Biochemist: How does a nanobody grip a patch of loops and short helices where aliphatic and aromatic side chains lie among charged and polar groups? That is the problem posed by Protein yippee-like, from Bovidae.

The target sequence is: VFRASAIKMGRIFLDHIGGTRLFSCANCDTILTNRSELISTRFTGATGRAFLFNKVVNLQYSEVQDRVMLTGRHMVRDVSCKNCNSKLGWIYEFATEDSQRYKEGRVILERALVRESEGFEEHVPSDNS

The starting nanobody is: QVKLEESGGGLVQAGGSLRLSCAASERTFSDYLMAWFRQAPGAEREFVAVIGWDGKFTYYADSVKGRFTISRDNAKVTVYLQMNNLKREDTAVYFCAVLRDGGPTSRRDAVDYWGQGTQVTVSS

The two are predicted to dock like this:
Amino acid sequence: VFRASAIKMGRIFLDHIGGTRLFSCANCDTILTNRSELISTRFTGATGRAFLFNKVVNLQYSEVQDRVMLTGRHMVRDVSCKNCNSKLGWIYEFATEDSQRYKEGRVILERALVRESEGFEEHVPSDNS
Amino acid sequence: QVKLEESGGGLVQAGGSLRLSCAASERTFSDYLMAWFRQAPGAEREFVAVIGWDGKFTYYADSVKGRFTISRDNAKVTVYLQMNNLKREDTAVYFCAVLRDGGPTSRRDAVDYWGQGTQVTVSS
């Protein structure tokens, strides 16, 4: 169970993930993933360019949807921000073609729906504040 | 226009090893999701392995897991396939490919560019 804002939590279990680049929900800034989880920037979604990530956190998932594409049958779920419910992309649950199975369990976030930022060097708020 | 040139194929005894290379001509190579496919005579082309843009993500067909390793060197603009413990069923023409996904509604093919292929023959 993760929170929308990592900074407002007492002891926060939200990933700051580290690294130099974070990806967050464009609507509410909930942190979702980081650049080290990025697999490809060459995907396409409904809003244009989309990113494929190995691991993403703080998502809600729709029911499974069956989709037939030129590359074969896929089963996916829409994903949205756990905090604000804004649509963000989809997760691949199943692909029938071997060339597509690498996507299973991986998440597409649409570029227009996320915000890219510098990685955090800051720690959780200091007790001495 | 991306040009892909495979090399390293040949004849090898079962149980042996080969290393395939695929040199690319494009400076934006590091932006691409790269893959290997293979095609045995009379068969459809089948997926072998894929590697993410920075080399961290890899994924393998079940038939080659544990025996094959995909890697890339972005400075040399090259992707590799190390094939160990080769079996007769690994005999095929091996193709390097640039993958691109068109998303759920795309009409585009999942492969943007194919190499010309390199023959691997595993003798019993």

Structural biologist: It has to cover the greasy parts without stranding polar groups away from water. Every structure and binding change here comes from computation on predicted interfaces, not from measurement. Residues are numbered sequentially along each chain, without an antibody scheme.

Biochemist: Each trial modifies the incumbent, the best design so far. What comes of valine 50 to leucine with phenylalanine 57 to isoleucine, both in CDR2?

Structural biologist: Predicted binding is greatly reduced. Both original residues lean on target Tyr102, and Phe57 also meets target Ile39 and Arg106. The variant has no reliable placement, so a disturbed fit around Tyr102 is only an inference, and neither replacement can be singled out.

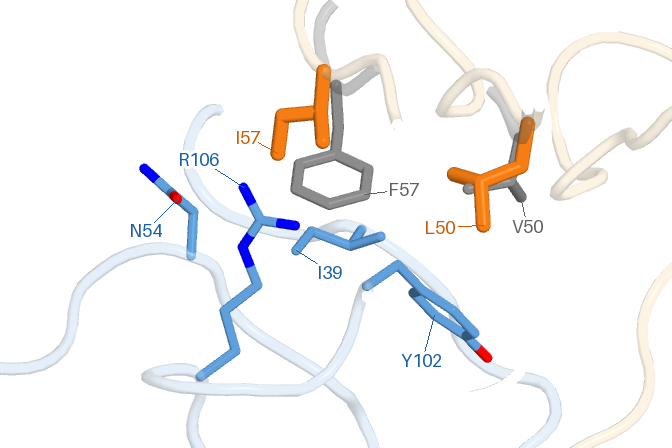
Valine 50 to leucine and phenylalanine 57 to isoleucine, old side chains gray and new orange, with target Ile39, Asn54, Tyr102 and Arg106 in blue. These views use one predicted model apiece and draw its polar contacts as dashes; the text counts only contacts that most of the models share.

Biochemist: And phenylalanine 57 to leucine, with arginine 107 to lysine in CDR3?

Structural biologist: The modelled interface deteriorates sharply. Binder Arg107 originally rests against target Leu70. Lysine keeps its charge and leucine keeps position 57 hydrophobic, yet with both shapes altered, no convincing complex emerges.

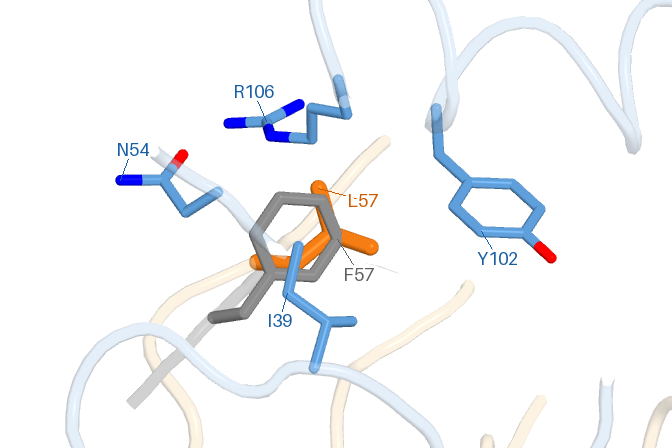
Phenylalanine 57 to leucine, with target Ile39, Asn54, Tyr102 and Arg106.

Biochemist: What about lysine 56 to tyrosine in CDR2, with arginine 107 to leucine?

Structural biologist: That is expected to be a much weaker binder. The nanobody's Lys56 only grazes target Ser36, while its Arg107 lies against target Leu70. Two positive charges go at once, but the binding geometry becomes too uncertain to assign a cause.

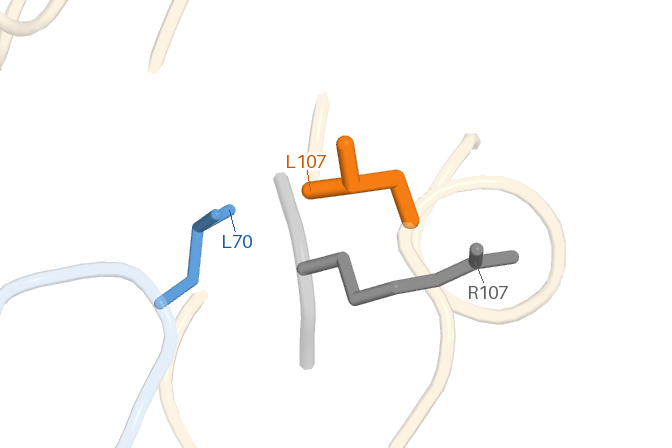
Arginine 107 to leucine, with target Leu70.

Biochemist: What does phenylalanine 57 to leucine do alone?

Structural biologist: Predicted affinity falls steeply, so this replacement needs no partner to unsettle the complex. The flat ring spans target Ile39, Tyr102 and Arg106, and a smaller, branched leucine probably cannot cover that surface.

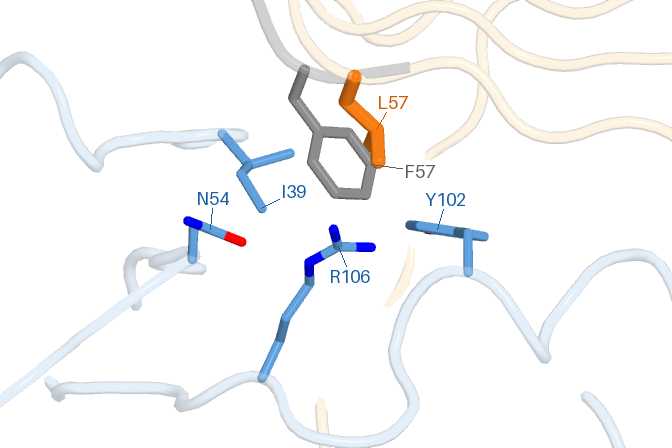
Phenylalanine 57 to leucine alone, among target Ile39, Asn54, Tyr102 and Arg106.

Biochemist: In CDR3, how does aspartate 101 to asparagine fare?

Structural biologist: It is predicted to be deleterious. Binder Asp101 sits against target Phe43 and forms a salt bridge with target Lys103. Asparagine keeps the Phe43 contact and hydrogen-bonds to target Tyr102, but that apparently does not repay the lost charge pair.

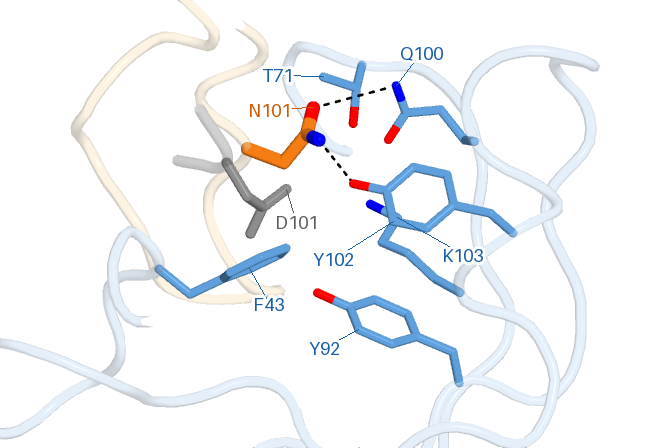
Aspartate 101 to asparagine, with target residues including Phe43, Tyr102 and Lys103.

Biochemist: Take lysine 56 to arginine, with threonine 105 to serine in CDR3.

Structural biologist: Predicted binding is essentially unchanged, and the starting design remains the incumbent. Arginine makes fuller contact with target Ser36 than lysine does, to no evident net benefit. Neither threonine nor serine at binder position 105 touches the target consistently.

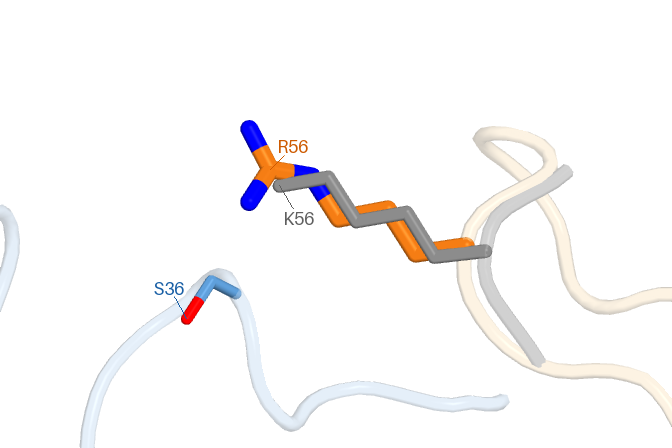
Lysine 56 to arginine, with target Ser36.

Biochemist: And leucine 99 to valine, near the beginning of CDR3?

Structural biologist: The modelled interface deteriorates. Binder Leu99 reaches target Tyr102, whereas valine, presumably too short, makes no lasting contact. Elsewhere, binder Gly103 gains a backbone hydrogen bond with target Thr44, while framework Phe47 loses touch with target Asp98.

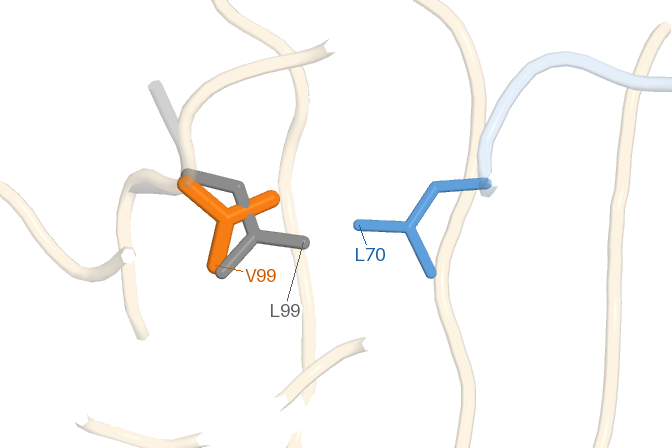
Leucine 99 to valine, the old binder superposed on the new pose, with target Leu70.

Biochemist: What happens with phenylalanine 57 to aspartate?

Structural biologist: Predicted affinity falls a long way, and no dependable pose remains. A carboxylate might in principle pair with target Arg106, but it offers little to target Ile39 or Tyr102. As with leucine, losing the broad ring is the likely problem.

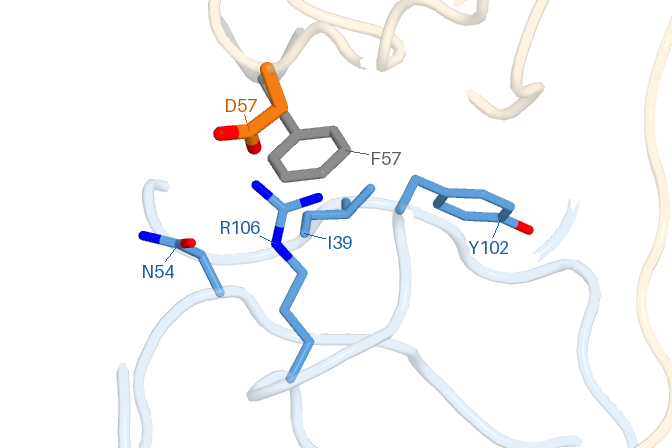
Phenylalanine 57 to aspartate, with target Ile39, Asn54, Tyr102 and Arg106.

Biochemist: How about glycine 52 to glutamate in CDR2, with leucine 99 to isoleucine?

Structural biologist: The pair is predicted to be strongly deleterious. Binder Gly52 just brushes target Ile39, so glutamate may find no room, while isoleucine could spoil Leu99's fit against target Tyr102. Without a trustworthy structure for the variant, both remain conjectures.

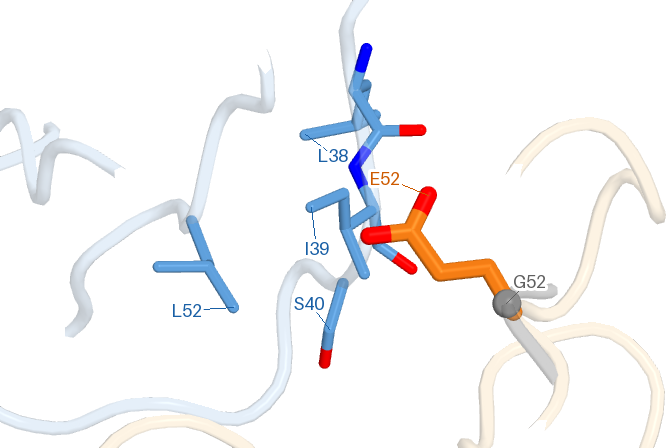
Glycine 52 to glutamate, the variant superposed on the earlier pose, with target Leu38, Ile39, Ser40 and Leu52.

Biochemist: And phenylalanine 57 to methionine, with arginine 108 to tyrosine in CDR3?

Structural biologist: Predicted binding is severely reduced, with no clear docking arrangement. In the incumbent, Arg108 only skims target Leu70 and Thr71. Removing the ring from target Ile39, Tyr102 and Arg106 fits the earlier pattern, although the tyrosine may contribute.

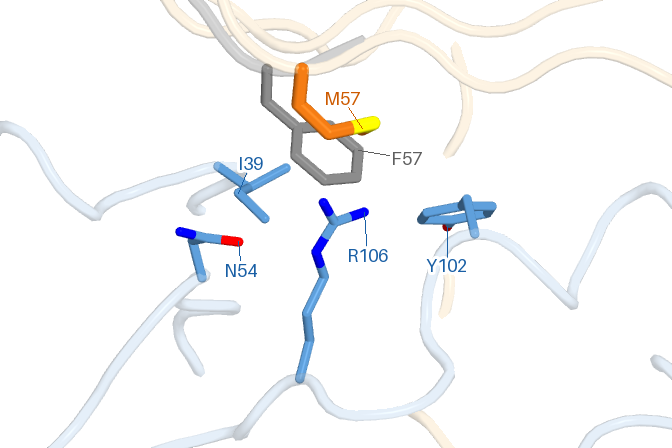
Phenylalanine 57 to methionine, with target Ile39, Asn54, Tyr102 and Arg106.

Biochemist: Take aspartate 54 to asparagine in CDR2, with alanine 110 to glycine in CDR3.

Structural biologist: The modelled interface improves, and both replacements enter the incumbent. Binder Asp54 has no stable partner, but asparagine hydrogen-bonds to the backbone of target Ser36, plausibly because its amide can donate where a carboxylate cannot. Binder Gly110, like the alanine, only grazes target Thr71 and Gln100. Binder Phe57 also picks up the target's own Asn54, while binder Phe47 leaves target Asp98. The hydrogen bond is an attractive explanation, but this trial cannot apportion credit.

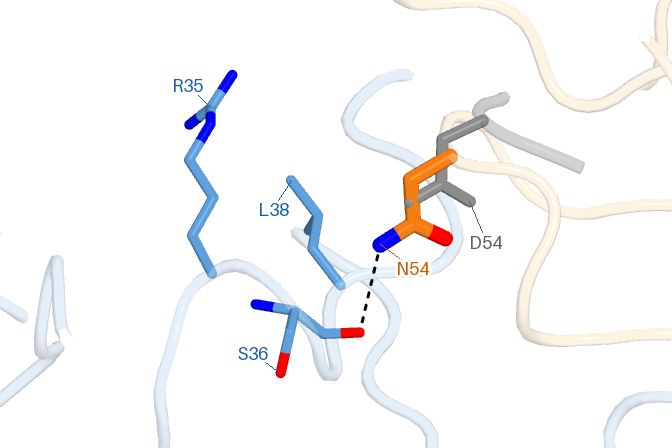
Aspartate 54 to asparagine, with target Arg35, Ser36 and Leu38.

Biochemist: On that background, what does tyrosine 32 to glutamine do in CDR1?

Structural biologist: Predicted affinity rises, so the glutamine is kept. Tyrosine lies against target Arg42, whereas glutamine hardly reaches it. The contacts do not explain this gain.

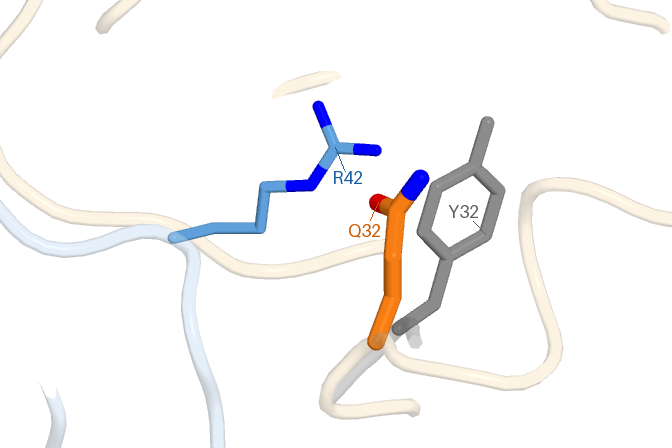
Tyrosine 32 to glutamine, with target Arg42.

Biochemist: And threonine 105 to glycine?

Structural biologist: This is expected to be a stronger binder, and it becomes the incumbent. Neither residue holds the target directly, but nearby binder Gly102 gains a hydrogen bond from its backbone to target Thr44. Glycine permits backbone angles that other residues disfavor, which may let CDR3 settle against the target.

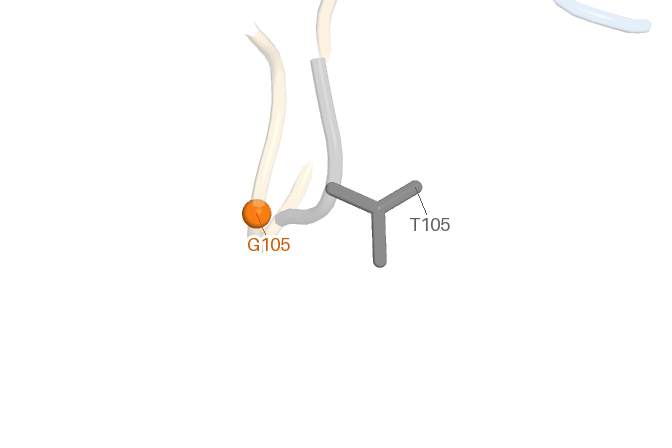
Threonine 105 to glycine, with no target residue near enough to draw.

Biochemist: What comes of arginine 108 to aspartate?

Structural biologist: The modelled interface deteriorates markedly. In the current incumbent, Arg108 rests on target Leu70, while aspartate merely brushes Leu70 and Thr71. Binder Asp101 also loses its backbone hydrogen bonds with target Arg42 and Thr44, and binder Gly102 its bond to Thr44. Shortening the side chain and reversing its charge seems to dislodge more of the loop.

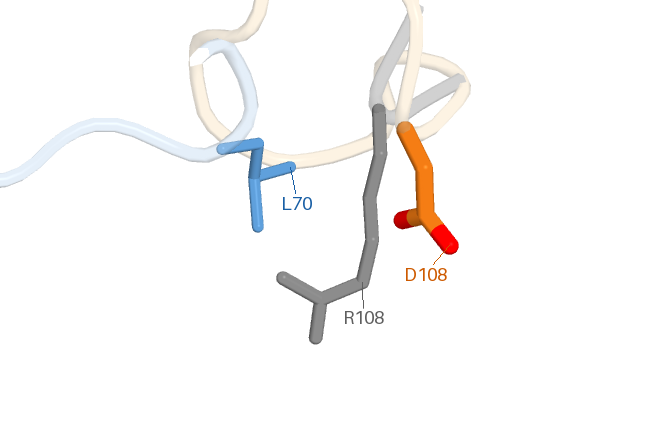
Arginine 108 to aspartate, with target Leu70.

Biochemist: How does glycine 102 to alanine fare, in the same loop?

Structural biologist: It is predicted to be highly deleterious. Glycine's backbone bond to target Thr44 disappears, as do those from binder Asp101 and Gly103 to that residue, and binder Arg108 loses its packing against target Leu70. The added methyl group probably crowds the loop or disfavors its bound shape.

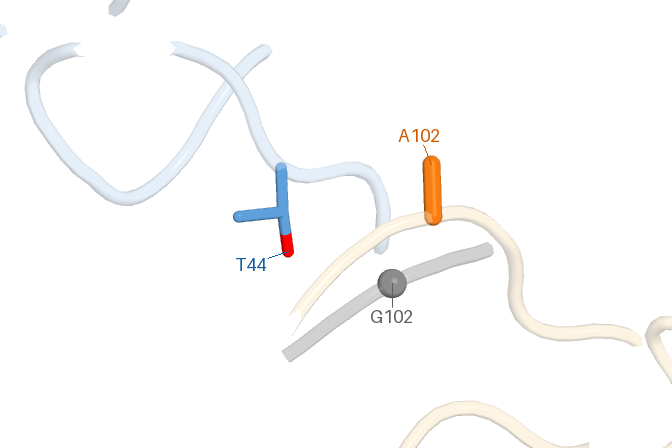
Glycine 102 to alanine, with target Thr44.

Biochemist: And phenylalanine 29 to tyrosine, in CDR1?

Structural biologist: That is predicted to be neutral, so the incumbent stands. Neither ring engages the target steadily, leaving the added hydroxyl with no apparent role.

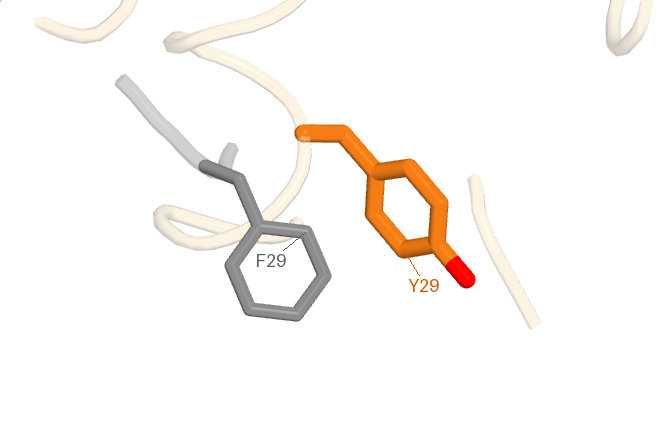
Phenylalanine 29 to tyrosine, the old binder superposed on the new pose, with no target residue near enough to draw.

Biochemist: Which design is best overall?

Structural biologist: The one carrying tyrosine 32 to glutamine, aspartate 54 to asparagine, threonine 105 to glycine and alanine 110 to glycine. Its predicted binding is greatly improved over the start, and its interface is modelled with confidence.

Its sequence is: QVKLEESGGGLVQAGGSLRLSCAASERTFSDQLMAWFRQAPGAEREFVAVIGWNGKFTYYADSVKGRFTISRDNAKVTVYLQMNNLKREDTAVYFCAVLRDGGPGSRRDGVDYWGQGTQVTVSS

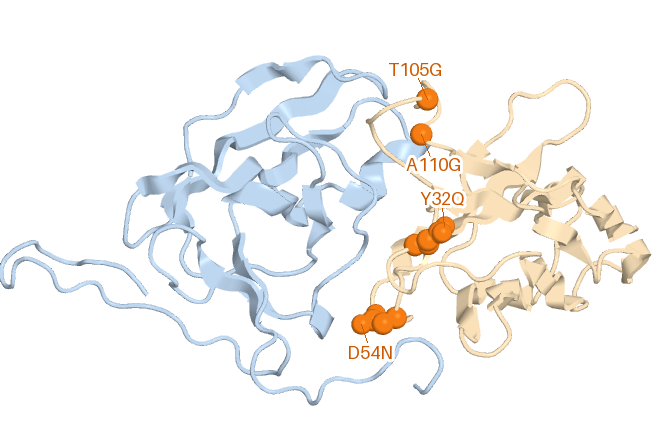
The whole final complex, target pale blue and binder pale orange, with side chains that differ from the start as orange spheres.

Biochemist: So what does this target want from a binder?

Structural biologist: The predictions favor a hydrophobic cradle for target Tyr102, built from binder Leu33, Val50, Phe57, Tyr59 and Leu99, with an aromatic ring at 57 and leucine's reach at 99. Binder Trp53 covers target Arg35, Leu38 and Ile39, though no trial probes it.

Among polar contacts, they favor aspartate at binder position 101 to pair with target Lys103, and a backbone at binder positions 101 to 103 that can bond to target Thr44, helped by glycines at 102 and 105. Arginine at 108 suits target Leu70. Binder Asn54 and Gly110 are favored as a pair, and Gln32 for reasons that remain unclear.

They argue against removing the ring at 57, shortening 99, neutralizing 101, adding a side chain at 102 or placing aspartate at 108. Even a conservative replacement can be costly in predicted binding where shape or charge is already matched.